Mutating a nanobody against a MYM-type domain protein

The target is a MYM-type domain-containing protein from a Poribacteria bacterium, possibly just one domain of it.

Target sequence: MAQWEPISDALYATQIHHCDLCGKMLVRRLWRVEYDGKSLKFCDERCEATWFDYWLPRYGKAHGFTSDED

Starting nanobody: QVQLVESGGGSVQAGGSLRLSCAASGSTIDDYIMAWFRQAPGKGREGVAVIFKKLSFYDAVKGRFTISQDNAKNTLYLQMNSLKPEDTAMYYCAATSDTSGFYRLWQTDFYDYWGQGTQVTVSS

Here is the predicted structure of the unmutated complex.
Amino acid sequence: MAQWEPISDALYATQIHHCDLCGKMLVRRLWRVEYDGKSLKFCDERCEATWFDYWLPRYGKAHGFTSDED
Amino acid sequence: QVQLVESGGGSVQAGGSLRLSCAASGSTIDDYIMAWFRQAPGKGREGVAVIFKKLSFYDAVKGRFTISQDNAKNTLYLQMNSLKPEDTAMYYCAATSDTSGFYRLWQTDFYDYWGQGTQVTVSS
């Protein structure tokens, strides 16, 4: 579900990536996590953990992260 | 409202250490996202480290700097080890009360309160 992904430096494929928790620009690699049908990108496992343990419970619904559990 | 005053800057040779302080008044810093930014001559301000409660975040210092705070003294710190000439900059303390905006930690316009800065100069 979670994995390191290298960021391509090929001229044609260049995209700017930012950490979904802290907004830091990701340059060499990103920590990719699939959640709730969305593909998330983080600096590392620490930012992922903070996102799931702190940010999501407090702010997730206001930012469009909704559970399908009814 | 919070007022911020930095201190602890100075000149040091490469490989040395410094500890910067940011004394806060008017509000308890534990309620704010607190950050250190730096600005080298001719460049924009860039984020160095951010702290909110027990959460800390770092940019581009590769484990050489440590952000911390002392709530009893209402003071933010930046411990700077293994200093390099490229660390030469004016260092600024910043704060915002918008604790929902984690994705903006590295944006200067996110922070509402700023100190006047303290100069760090690292000679080779």
């Amino acid at each position: 579900m979670a994995q390191w992904e290298p960021i391509s430096d090929a001229l044609y494929a260049t995209q700017i990536h930012h950490c979904d928790l802290c907004g830091k620009m990701l340059v060499r690699r990103l920590w990719r996590v699939e959640y709730d049908g969305k593909s998330l990108k983080f600096c590392d496992e620490r930012c992922e953990a903070t996102w799931f343990d702190y940010w999501l419970p407090r702010y997730g619904k206001a930012h469009g992260f909704t559970s399908d559990e009814d | 409202q919070v007022q911020l005053v930095e201190s602890g800057g100075g000149s040091v040779q490469a490989g040395g250490s410094l500890r910067l302080s940011c004394a806060a008044s008017g509000s308890t810093i534990d309620d704010y996202i607190m950050a250190w930014f730096r600005q080298a001559p001719g460049k924009g301000r860039e984020g160095v480290a951010v702290i909110f409660k027990k959460l800390s975040f770092y940019d581009a210092v590769k484990g050489r700097f440590t952000i911390s705070q002392d709530n009893a003294k209402n003071t933010l710190y930046l411990q700077m080890n293994s200093l390099k000439p490229e660390d030469t900059a004016m260092y600024y303390c910043a704060a915002t009360s918008d604790t929902s905006g984690f994705y903006r930690l590295w944006q200067t316009d996110f922070y509402d309160y700023w100190g006047q800065g303290t100069q760090v100069t690292v000679s080779s």

The site pairs a loop, D20 to K24, with a helical surface carrying R46, T50 and the aromatics Y54, W55 and Y59. The nanobody meets it with CDR2 and CDR3. Both chains are numbered sequentially, with no antibody scheme. All structures and outcomes here are computed, and none has been checked by experiment. Each trial mutates the reference, the best nanobody so far.

Trial 1. S100->N/Y103->Q comes out level with the starting design in the prediction. In CDR3, asparagine rests on target Y59 as serine did, while glutamine trades a main-chain hydrogen bond with target L21 for a bond to the backbone of D20. Binder D59 stops packing on target K24. The reference stays.

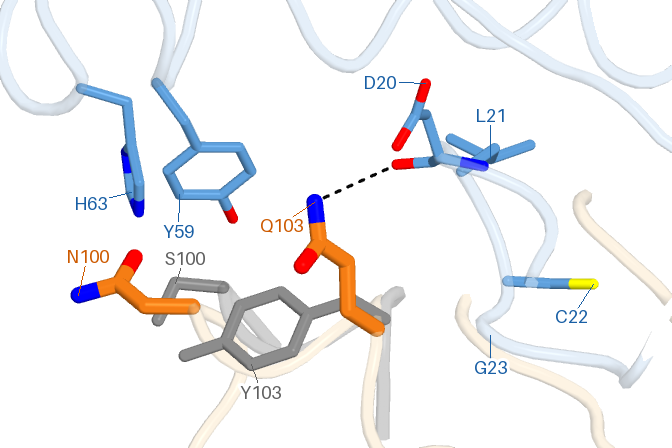
Y103->Q and S100->N near target D20, L21, Y59 and H63, with old side chains gray, new ones orange and target residues blue. Throughout, dashed lines are the polar contacts of just the one model drawn; only those that persist from model to model count as bonds in the text.

Trial 2. F57->L/Y103->F is far inferior by the score. The CDR2 ring at 57 covered target L21 and C22, whereas 103 bonded through its backbone, which phenylalanine retains. That casts suspicion on F57->L, but the mutations are not separated and the variant has no reliable pose.

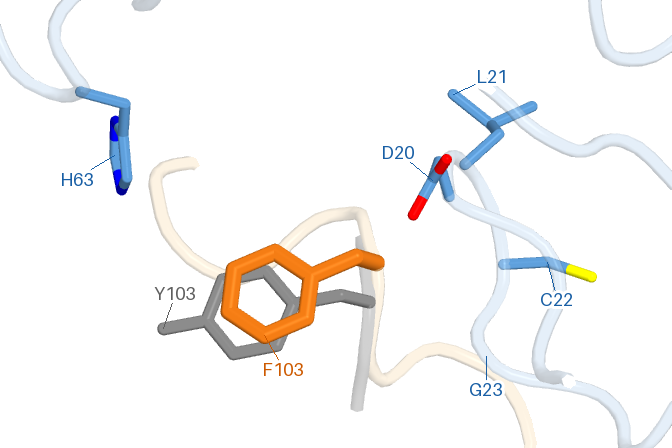
Y103->F beside target D20, L21, C22 and G23.

Trial 3. F102->L/R104->T falls far behind in the prediction, with no dependable docking. In CDR3, F102 lay against target L21, Y54 and W55, while R104 only grazed C22. Leucine may be too small to bridge loop and helix, though threonine could share the blame.

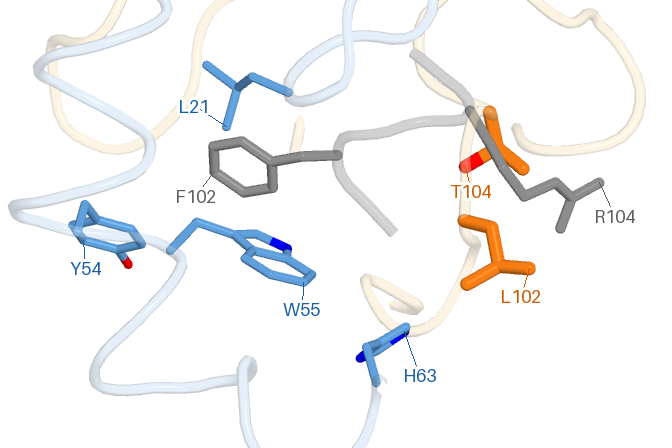
F102->L and R104->T, overlaid on the earlier pose, with target L21, Y54 and W55.

Trial 4. S100->N/L105->Y is inferior by the score, and its placement is uncertain. Asparagine was tolerated in trial 1, albeit with another partner, so tyrosine is the likelier problem. Its rigid ring may fit poorly where binder L105 sat on target C22.

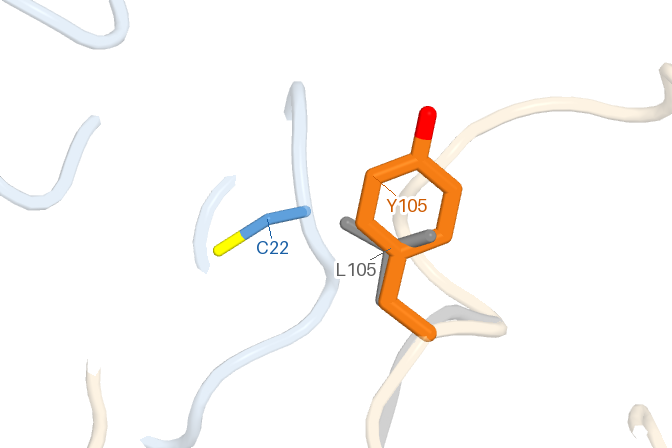
L105->Y, overlaid on the earlier pose, beside target C22.

Trial 5. Y58->F/W106->Y comes out behind in the prediction, without a trustworthy pose. Binder Y58 made a backbone hydrogen bond to target K24, which phenylalanine could keep. Binder W106 lay across target C22 and K24 and bonded to the C22 backbone, a geometry tyrosine may not reproduce.

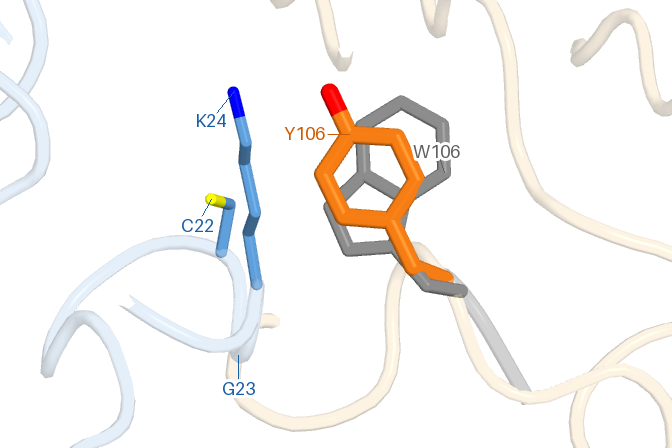
W106->Y with target C22, G23 and K24.

Trial 6. W106->E alone is far inferior by the score, and no convincing complex forms. Glutamate might seem a good partner for target K24, but it offers neither the indole's broad face nor its NH, the likely donor to the C22 carbonyl.

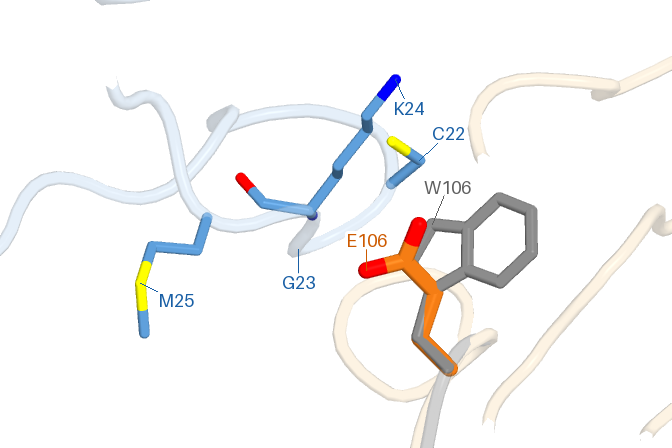
W106->E, overlaid on the earlier pose, with target C22, G23 and K24.

Trial 7. With F57->I, the nanobody drops far behind in the prediction and has no settled pose. This isolates position 57, where hydrophobicity is evidently not enough. A flat ring probably covers target L21 and C22 in a way a branched chain cannot.

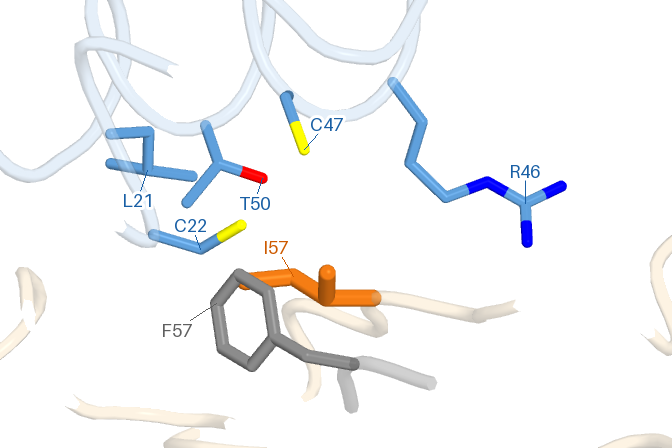
F57->I among target L21, C22, R46 and T50.

Trial 8. F102->W comes out ahead in the prediction. The larger ring keeps target L21, Y54 and W55 and also reaches Y59, plausibly filling this aromatic patch better. Binder S100 gains a backbone hydrogen bond to target W55. The gain comes despite the loss of packing by binder L55 on target T50 and binder D59 on target K24, and of binder T99's backbone bond to target Y59. This is the new reference.

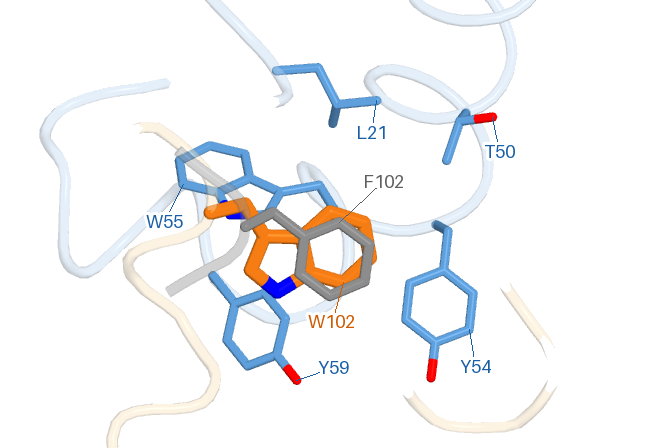
F102->W against target L21, Y54, W55 and Y59.

Trial 9. T99->V/Y103->Q is superior by the score, and both mutations are carried forward. In CDR3, threonine had become marginal to target Y59, and valine, similar in shape but nonpolar, packs on that ring. Glutamine again bonds to the backbone of target D20. Either change could supply the gain.

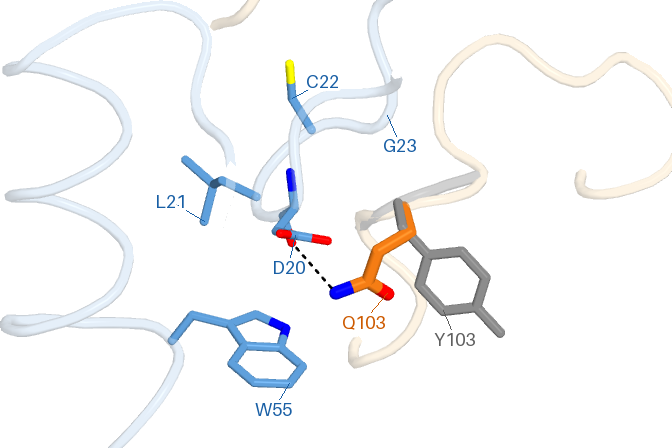
Y103->Q beside target D20, L21, C22 and G23.

Trial 10. S100->G lands far behind in the prediction, with no credible pose. By now binder S100 packs on target Y59 and H63 and hydrogen-bonds to H63, besides its backbone bond to W55. Glycine removes the side chain and may also loosen CDR3.

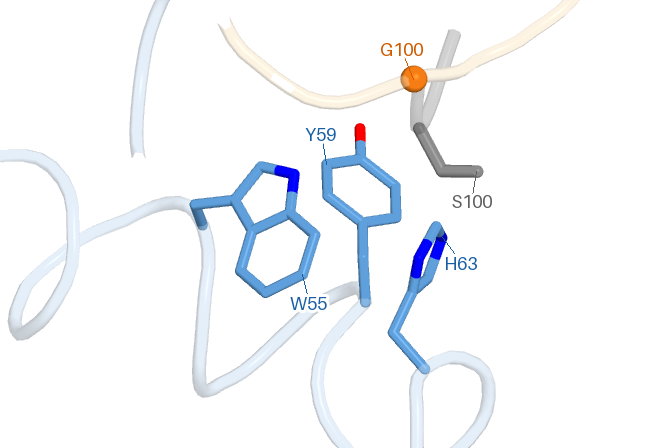
S100->G, overlaid on the earlier pose, with target W55, Y59 and H63.

Trial 11. L55->I/D59->Q comes out ahead in the prediction and becomes the reference. In CDR2, leucine packed only on target Y54, and isoleucine reaches T50 as well. Glutamine, like the aspartate before it, merely brushes target K24. The contacts point to isoleucine, although it is not tested alone.

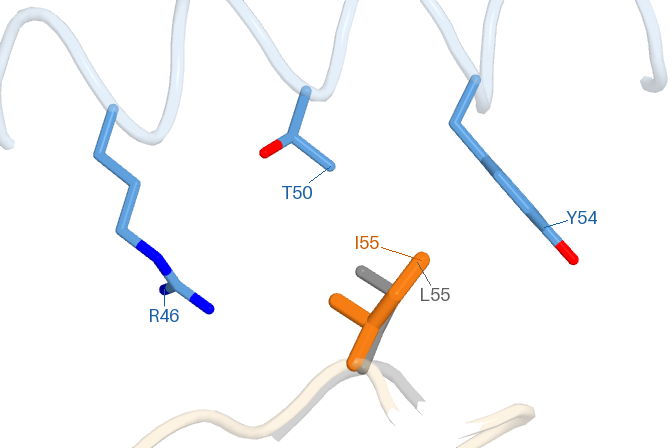
L55->I near target R46, T50 and Y54.

Trial 12. I55->D is far inferior by the score and cannot be placed with confidence. Binder I55 lay on target T50 and Y54, and a carboxylate there would probably lose both that nonpolar packing and its own hydration.

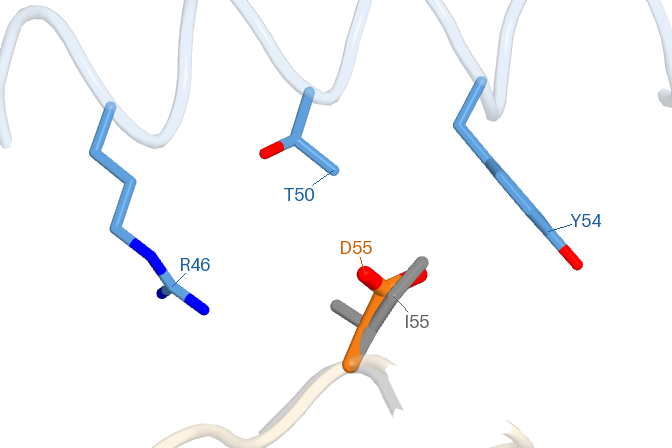
I55->D, overlaid on the earlier pose, with target R46, T50 and Y54.

Trial 13. F57->V/W102->S finishes far behind in the prediction, lacking a reliable pose. The binder gives up the ring over target L21 and C22 and the one spanning L21, Y54, W55 and Y59. Trials 7 and 8 suggest that either loss could be costly.

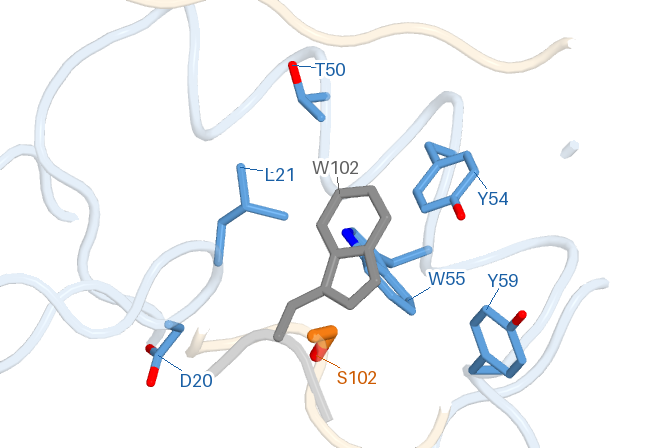
W102->S with target L21, Y54, W55 and Y59.

Trial 14. By the score, I55->L/S100->F is far inferior. Leucine keeps the packing on target T50 and Y54. Phenylalanine still lies on target Y59 and H63, but the hydrogen bonds to W55 and H63 are gone. Since earlier references carried leucine, the bulky, nonpolar ring at 100 is the likelier cause.

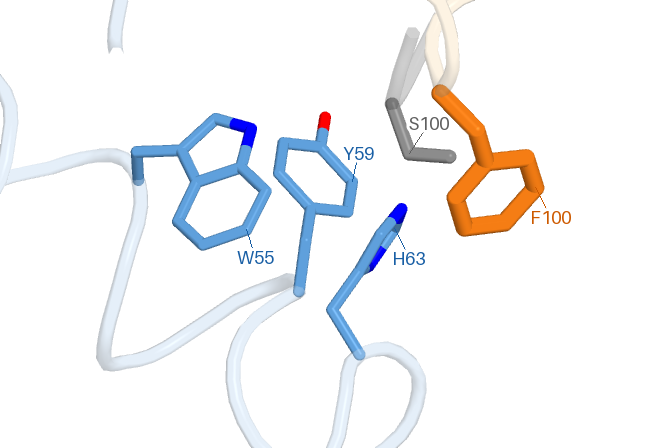
S100->F beside target W55, Y59 and H63.

Trial 15. W106->E, now on the current reference, comes out far behind in the prediction and again yields no dependable pose. Here the tryptophan covered target G23 and K24 and bonded to the C22 backbone. The gains elsewhere do not make it dispensable.

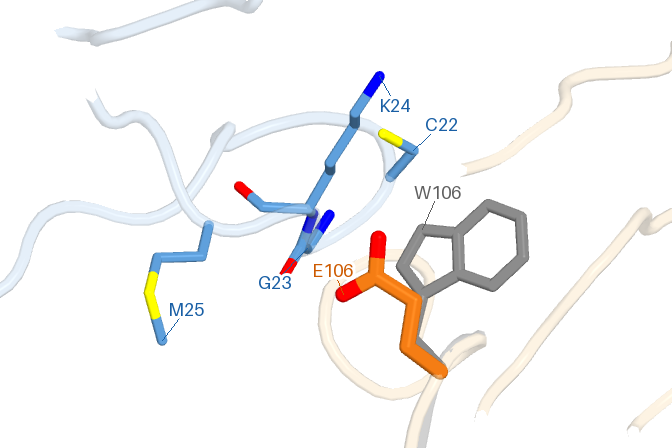
W106->E, overlaid on the earlier pose, near target C22, G23 and K24.

Trial 16. S56->D/L105->I is about even with the reference by the score and is not kept. In CDR2, aspartate retains the backbone bond to target R46 and adds a salt bridge. Isoleucine packs on target C22 as leucine did, and binder W102 picks up target T50. The contacts do not explain why these additions bring no gain.

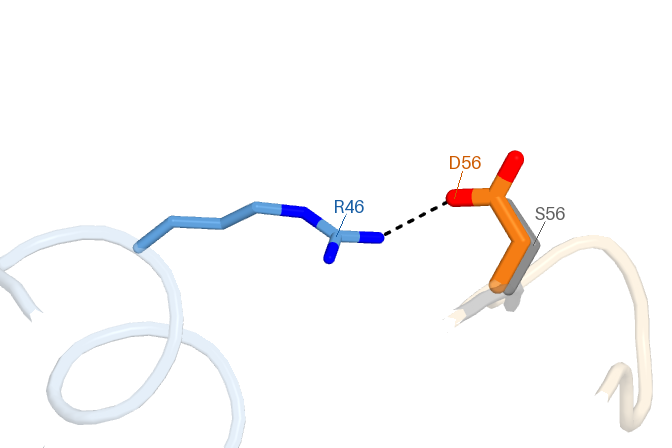
S56->D beside target R46.

Trial 17. F52->M/S56->A comes out far behind in the prediction. Alanine keeps the backbone bond to target R46. Binder F52 only skimmed target Y54 and Y59, and methionine skims just Y59, while binder V99 stops packing on that tyrosine. These changes seem small for such a drop, so F52 may help shape the binding loops.

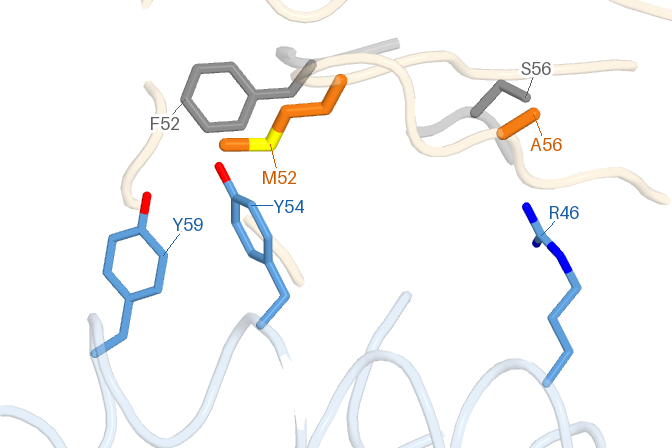
S56->A and F52->M with target R46, Y54 and Y59.

Trial 18. S100->G on this reference is far inferior by the score, with no convincing pose. As in trial 10, it removes the small polar side chain that meets target Y59 and H63, which argues that this serine matters.

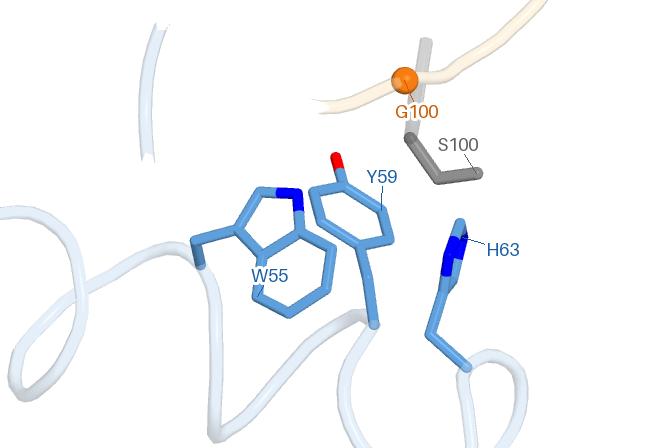
S100->G, overlaid on the earlier pose, near target W55, Y59 and H63.

The best design is the reference from trial 11, carrying L55->I/D59->Q/T99->V/F102->W/Y103->Q. It comes out far ahead of the start in the prediction, though its modelled interface is only moderately confident.

Final nanobody: QVQLVESGGGSVQAGGSLRLSCAASGSTIDDYIMAWFRQAPGKGREGVAVIFKKISFYQAVKGRFTISQDNAKNTLYLQMNSLKPEDTAMYYCAATSDVSGWQRLWQTDFYDYWGQGTQVTVSS

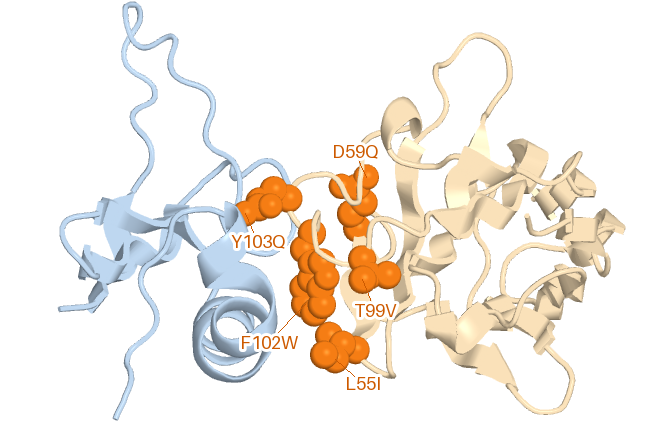
The final complex, with the target pale blue, the binder pale orange and side chains that differ from the start as orange spheres.

The predictions favor large aromatics at the core of the interface: binder W102 between target L21 and the helical aromatics, F57 over target L21 and C22, and W106 along the target loop, bonded to its backbone. Around them they favor compact nonpolar side chains, with I55 on target T50 and Y54, V99 on target Y59, and leucine or isoleucine at 105 on target C22. Binder position 100 suits a small polar residue such as serine, which bonds to target H63, and Q103 suits the backbone of target D20, though its own contribution is not isolated.

The predictions disfavor shrinking the core aromatics, placing acids at binder 55 or 106, and using glycine or probably a bulky ring at 100. Binder F52 and S56 are safer left alone, and a salt bridge to target R46 shows no clear predicted benefit.